Target, ABC-three component system middle component 6 from Enterobacterales: MILPSKNIKPADSIICSGAYVMDIILNAGRLTFDDILSSLNSVYPKKLNSEQLNLTINFLYILGRIDIKNDEIFATDL

Starting nanobody binder, numbered sequentially along the chain: EVQLVESGGGVVQPGGSLRLSCAASGFIISDHKISWVRQAPGKGPEWVSYIFEKYGLIRYADSVKGRFTISRDNSKNTLYLQMNSLRPEDTALYYCAKPKPGSYDYEDDLSSQGTLVTVSS

Backbone model:
């Protein structure tokens, strides 16, 4: 579990970004981290940097919604 | 039925060009990541290119960058691969593929049967 700062805002951001990431992955099947970042930043109004996406990916991984193999991220709850 | 049907393969001399087509039915190609994959004789599958139009992504393998161009015609629900400056090492069975959600295994992908491209002098 990633420990947020004393401000709860990072956890709220991760939950919101998690929904966007899951939509991207479900339509793609498998994507690298960099391609998820590009996809997210091309379509959604809230832009993420690599650090924010990494937190989001870790959150989804801990929840068991995604997994990582050969540098590709894919959904596991199907 | 969900289906991918490719065409456009053939025999060409080095330096030549071919355009492959992949027509989709049962789903909308612009909503998904659709890939071109090739398999040379005696080798495993090699990813060539993909397009994920919904998110503005186009990617190429380093071996084809600058020579191959992926595109689509959404009114025909069809994907294209323009192959220029062909080399003997481009000889392979080419097919298009749509990933199965929730599976990492490429064997689970929906794929076309494949079209043979032979580049020989």
């Amino acid at each position: 579990m990633i420990l947020p700062s004393k401000n709860i805002k990072p956890a709220d951001s991760i939950i919101c970004s998690g929904a966007y990431v899951m939509d991207i992955i479900l339509n793609a099947g498998r994507l690298t981290f960099d391609d998820i970042l590009s996809s997210l930043n091309s379509v959604y109004p809230k832009k993420l940097n690599s650090e924010q996406l990494n937190l989001t990916i870790n959150f989804l991984y801990i929840l068991g919604r995604i997994d990582i193999k050969n540098d590709e991220i894919f959904a596991t709850d199907l | 039925e969900v289906q991918l049907v490719e065409s456009g393969g053939g025999v060409v001399q080095p330096g030549g060009s071919l355009r492959l087509s992949c027509a989709a039915s049962g789903f909308i190609i612009s909503d998904h990541k659709i890939s071109w994959v090739r398999q040379a004789p005696g080798k495993g599958p090699e990813w060539v290119s993909y397009i994920f139009e919904k998110y503005g992504l186009i990617r190429y393998a380093d071996s084809v960058k600058g020579r191959f161009t992926i595109s689509r015609d959404n009114s025909k629900n069809t994907l294209y691969l323009q192959m220029n400056s062909l080399r003997p090492e481009d000889t392979a069975l080419y097919y298009c593929a749509k990933p199965k959600p929730g599976s990492y295994d490429y064997e689970d992908d929906l794929s076309s049967q494949g079209t043979l491209v032979t580049v020989s002098s």

All complexes here are computed models, so every binding outcome is a prediction rather than a measurement.

## Mutant 1: Y104P

Binder Y104 lies against target R30, K69, N70, E72 and F74, hydrogen-bonding to N70. Proline brings a predicted gain and joins the running best. P104 touches only target K69 and F74, but binder D105 now forms a salt bridge with K69, and binder H32 bonds to the target N27 backbone. Proline may stiffen the loop in a useful shape.

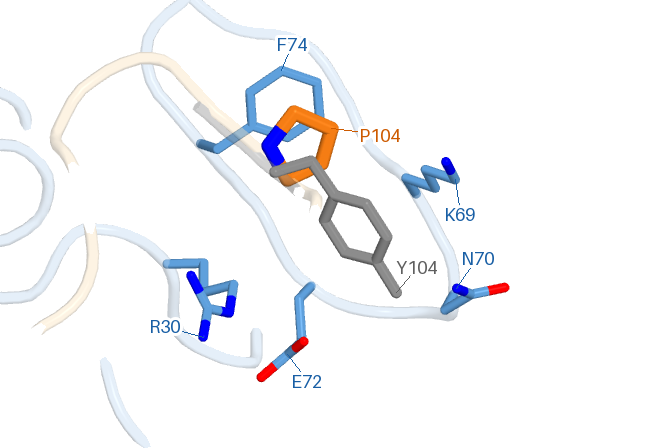
Y104P beside target R30, K69, N70, E72 and F74, with the old side chain gray, the new one orange and target residues blue. Only one of the repeated predictions is pictured each time, with dashes for its possible hydrogen bonds; some don't hold up in repeat predictions, and the text doesn't count them.

## Mutant 2: D105I and D109R

Binder D105 and D109 form salt bridges with target K69 and R30, respectively. Replacing both gives a predicted loss. I105 makes only a backbone hydrogen bond to target R30, and R109 finds no lasting partner. Removing acids that face basic residues probably costs attraction, though neither substitution is isolated.

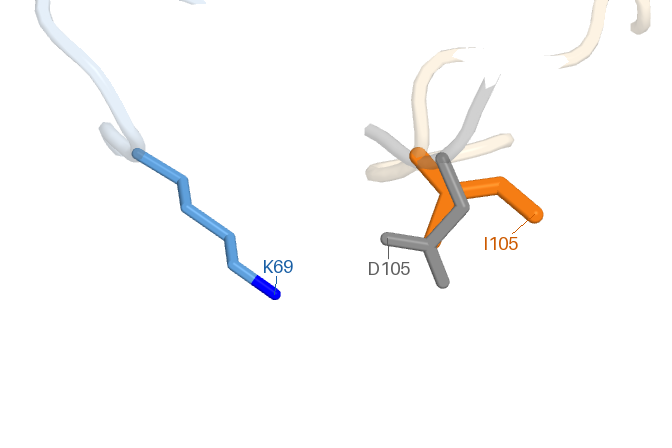
D105I beside target K69.

## Mutant 3: D109T

This time only binder D109, the partner of target R30, changes. The result is a predicted loss. Neutral T109 makes no stable contact, suggesting that the charge pair matters.

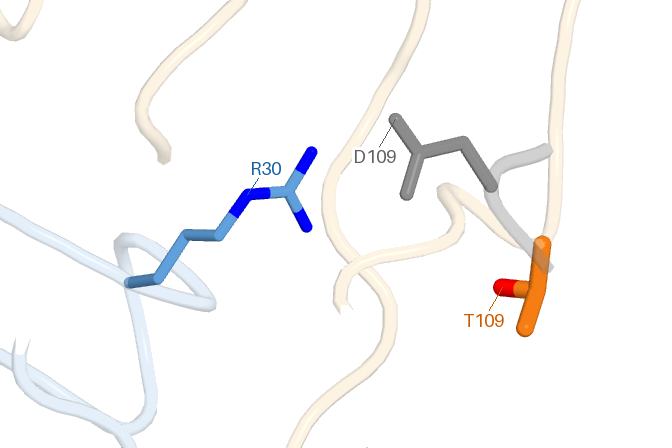
D109T beside target R30.

## Mutant 4: K33D and P99L

Binder K33 touches target A28, bonds to the R30 backbone and pairs backbone to backbone with N27. Binder P99 rests on target A28, G29 and R30. A large predicted loss follows. The mutant cannot be placed reliably on the target, so contacts offer no explanation.

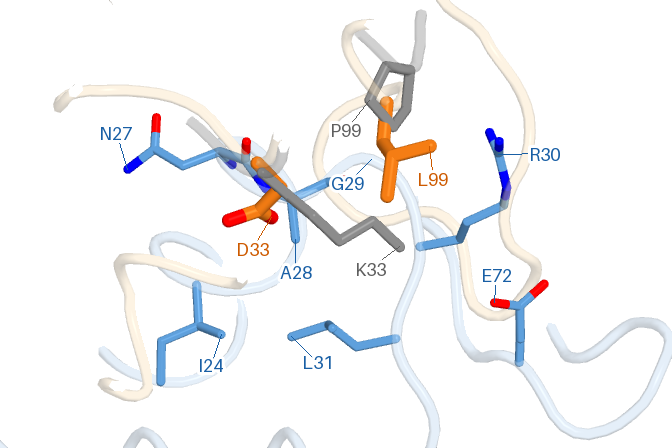
K33D and P99L laid onto the earlier pose, near target N27, A28, G29 and R30.

## Mutant 5: K33S and L57K

Binder K33 sits against the target loop around A28, while binder L57 touches target D35. The predicted loss is large. The binding arrangement is uncertain, and either substitution could be responsible.

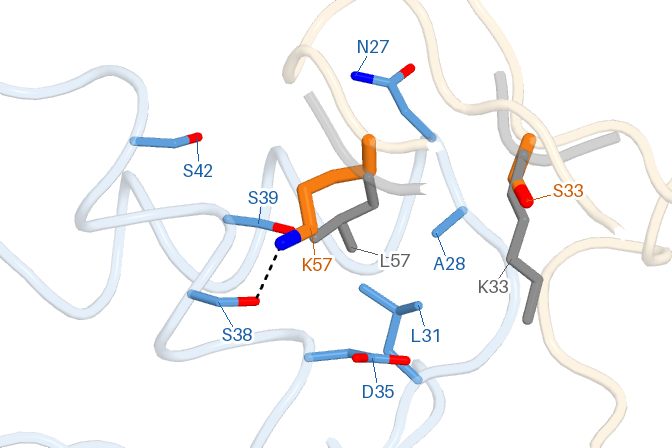
K33S and L57K near target N27, A28, L31 and D35.

## Mutant 6: F52L and P104Y

Binder F52 covers target N27, A28 and L31, and binder P104 meets target K69 and F74. Predicted binding is about level, so the running best stands. L52 keeps only target A28, while Y104 regains target N70 and the binder's D105 bridge disappears. New contacts from binder Y55 to target N27 and binder L57 to target L31 may compensate.

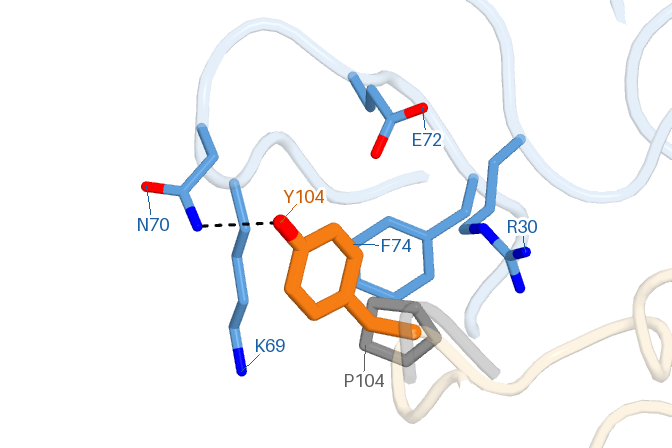
P104Y beside target R30, K69, N70 and F74.

## Mutant 7: P101M and D109E

Binder P101 grazes target L26, G29 and L78, and binder D109 pairs with target R30. Together the substitutions produce a predicted loss. M101 only brushes target L26, and E109 keeps the bridge. Binder H32 and P99 lose contacts with target N27 and R30, respectively, perhaps through a small shift that cannot be assigned to either substitution.

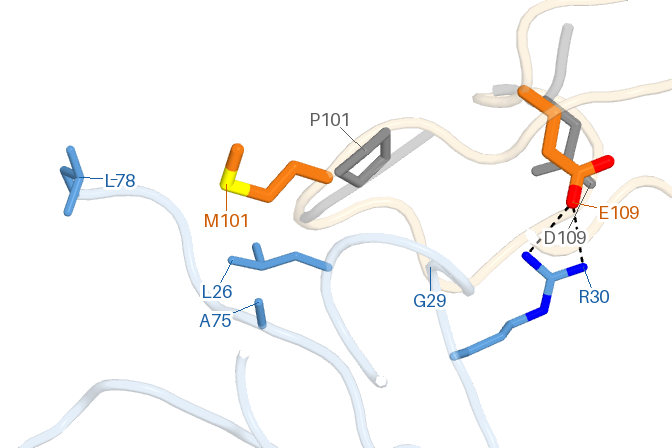
P101M and D109E near target L26, G29, R30 and L78.

## Mutant 8: K33F and P104L

Binder K33 contacts target N27, A28 and R30, while binder P104 leans on target K69 and F74. This mutant shows a large predicted loss. No dependable model of the complex emerges, leaving the cause open.

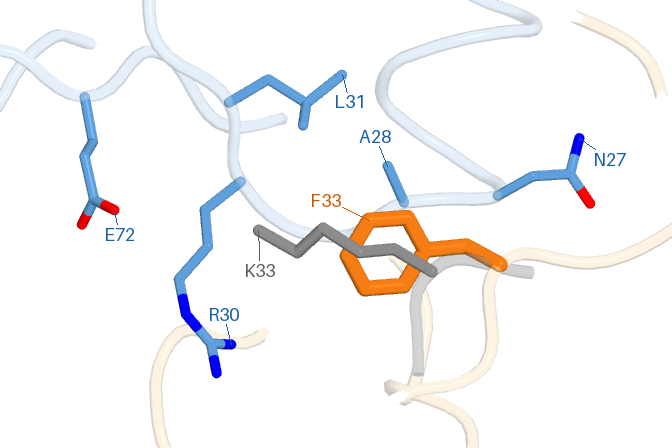
K33F near target N27, A28, R30 and L31.

## Mutant 9: H32Y and Y106H

Binder H32 bonds to the target N27 backbone, and binder Y106 lies on target R30 while bonding to E72. A predicted gain carries both substitutions into the running best. Y32 rests against target N27, and H106 hydrogen-bonds to both R30 and E72. Binder F52 also reaches target I24, and binder S103 regains a backbone bond to target R30. The richer bonding around R30 may help, though neither substitution is tested alone.

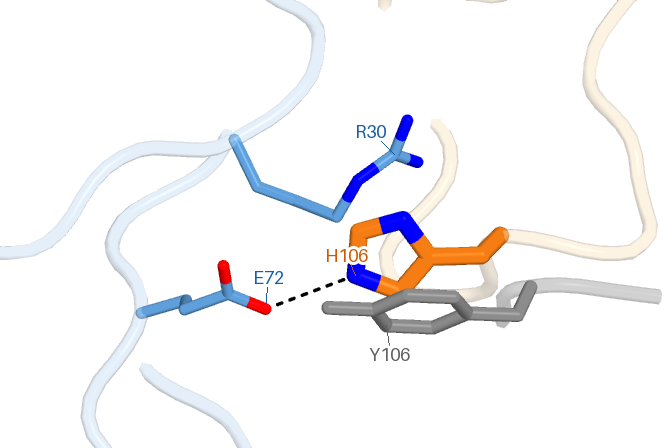
Y106H beside target R30 and E72.

## Mutant 10: Y32F

Binder Y32 rests against target N27. Removing its hydroxyl leaves predicted binding essentially unchanged, and the running best keeps tyrosine. F32 makes the same contact, so the ring appears sufficient.

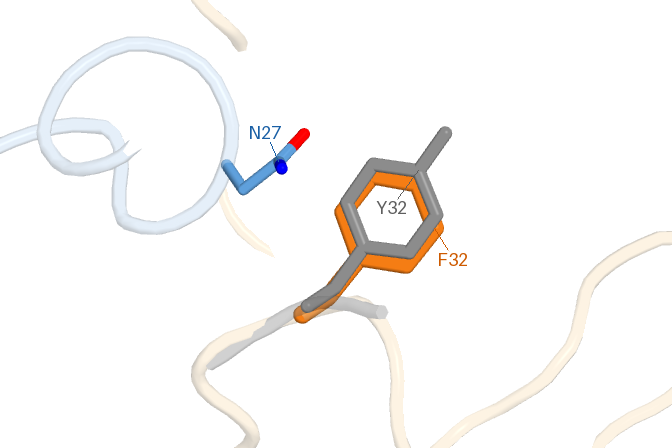
Y32F beside target N27.

## Mutant 11: K33V

Binder K33 still touches target A28 and bonds to the N27 and R30 backbones. Valine causes a large predicted loss. V33 retains target N27 and A28 but loses the R30 bond, and binder L57 leaves target S38. Valine is short and branches next to the backbone, which may fit this loop poorly.

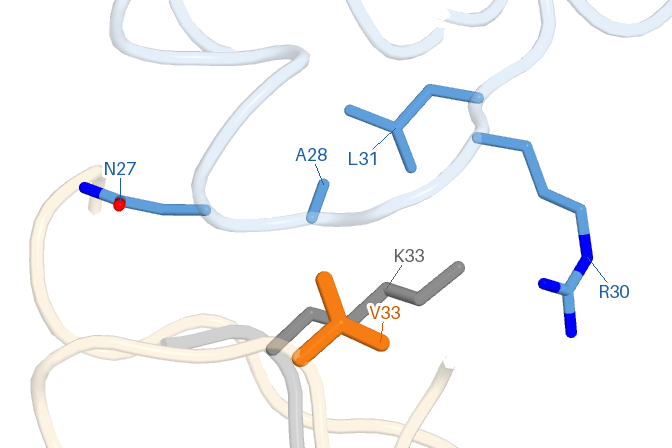
K33V beside target N27, A28, R30 and L31.

## Mutant 12: Y55V and D105E

Binder Y55 touches target I24, S39 and V43 and bonds to D23 and S42. Binder D105 bridges to target K69 and makes a backbone bond to R30. Neither a gain nor a loss is predicted, and the running best stays. V55 drops the target D23 bond and E105 the R30 bond, but the surviving nonpolar contacts and salt bridge seem to suffice.

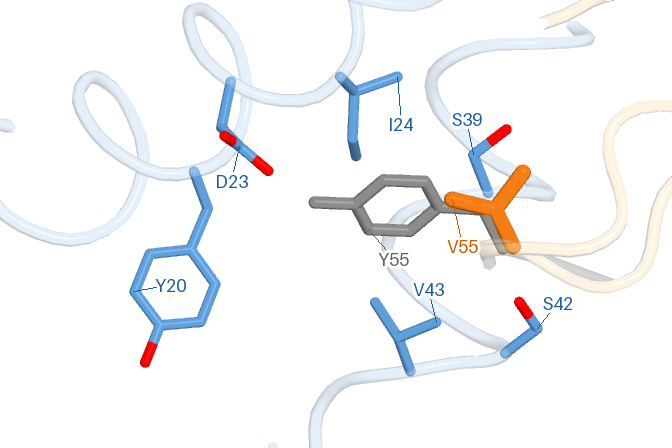
Y55V beside target D23, I24, S39, S42 and V43.

## Mutant 13: K33L and P104Y

Binder K33 meets target N27, A28 and R30, and binder P104 meets target K69 and F74. The pair yields a predicted loss. L33 trades the target R30 bond for contact with L31. Y104 adds bonds to target R30 and N70, but the binder's D105 bridge breaks, and binder F52 leaves target L31. These lost contacts may outweigh the new ones.

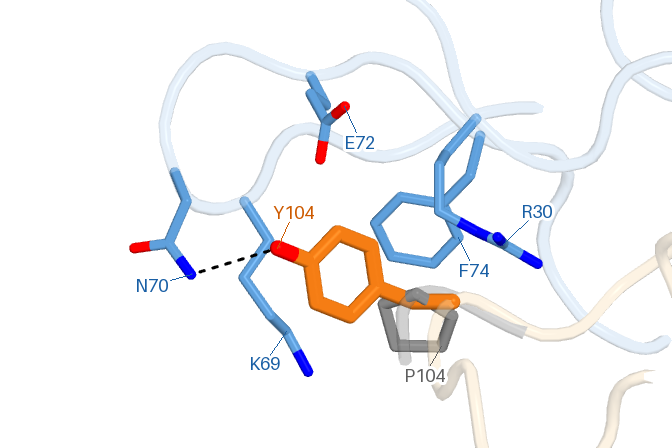
P104Y near target R30, K69, N70 and F74.

## Mutant 14: K33L and G102F

Binder K33 lies along the target loop at A28, while binder G102 scarcely reaches target F74, A75 and L78. The outcome is a predicted gain, and both substitutions enter the running best. L33 again reaches target L31, F102 spreads over target L26, A75, T76 and D77, and binder K100 adds a backbone bond to target R30. Burying more surface plausibly helps, but the credit cannot be divided.

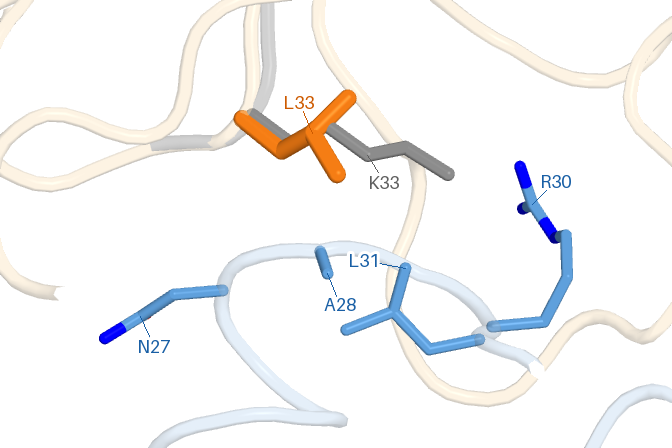
K33L beside target N27, A28, R30 and L31.

## Mutant 15: P104Y

Binder P104, against target K69 and F74, now changes alone. Restoring tyrosine leads to a predicted loss. Y104 bonds to target R30 and N70, but binder K100, D105 and H106 lose their links to target R30, K69 and E72, respectively. Proline probably helps by positioning its neighbors, an advantage that other contacts may have offset in mutant 6.

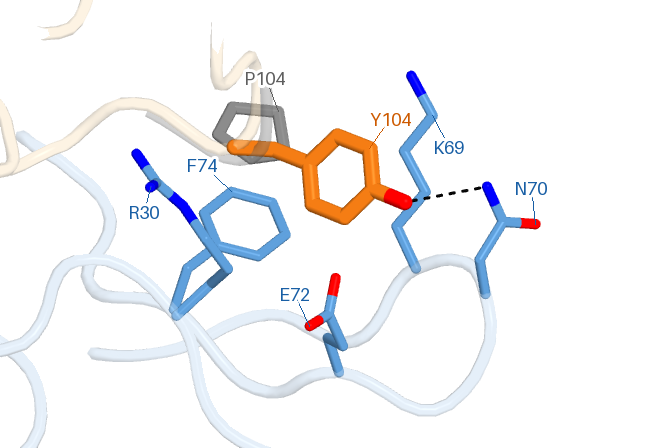
P104Y with target R30, K69, N70, E72 and F74.

## Mutant 16: L33H

Binder L33 touches target A28 and L31 and pairs with the N27 backbone. With histidine comes a large predicted loss. H33 keeps only target A28, and binder K100 and S103 lose their backbone bonds to target R30. A rigid, polar ring may fit less well than the flexible carbon chains of leucine or lysine.

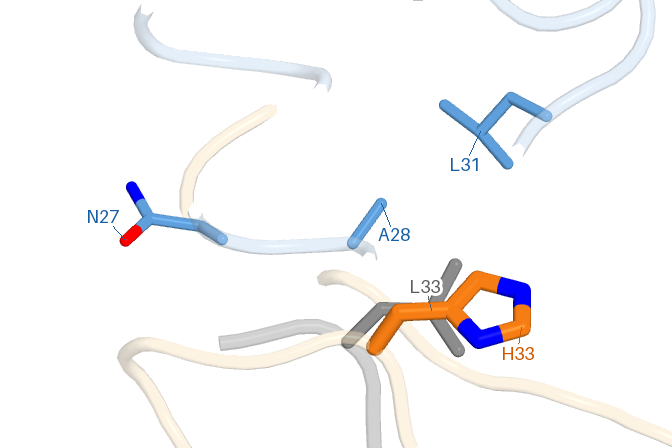
L33H beside target N27, A28 and L31.

## The final design

Mutant 14 is the overall best, carrying H32Y, K33L, G102F, Y104P and Y106H. Its predicted gain over the start is large, and its interface is modeled with moderate confidence.

Final sequence: EVQLVESGGGVVQPGGSLRLSCAASGFIISDYLISWVRQAPGKGPEWVSYIFEKYGLIRYADSVKGRFTISRDNSKNTLYLQMNSLRPEDTALYYCAKPKPFSPDHEDDLSSQGTLVTVSS

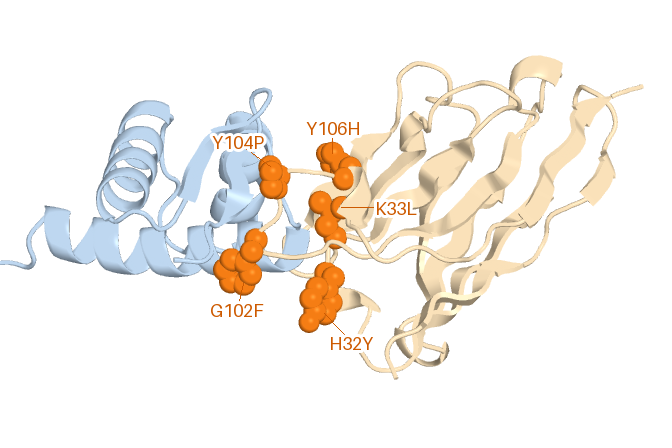
The final complex, with the target pale blue, the binder pale orange and side chains that differ from the start as orange spheres.

## What this target wants

Against the target loop from N27 to L31, the predictions favor tyrosine or phenylalanine at binder position 32 and leucine or lysine at 33. Around target R30, K69 and E72, they favor binder P104, an acid at 105, H106 and D109. Binder F102 extends the interface toward target L26 and A75. Support for positions 32, 102 and 106 comes from paired substitutions.

On the target helices, binder K54 pairs with target D23, and binder Y50 and R59 engage target D35, though none is varied. Binder F52, Y55 and L57 supply nonpolar contact, with valine apparently tolerated at 55.

The predictions argue against valine or histidine at binder position 33, removing the charge at 109, and restoring tyrosine alone at 104. Aspartate, serine and phenylalanine at 33 are also suspect, although each appears only alongside another substitution.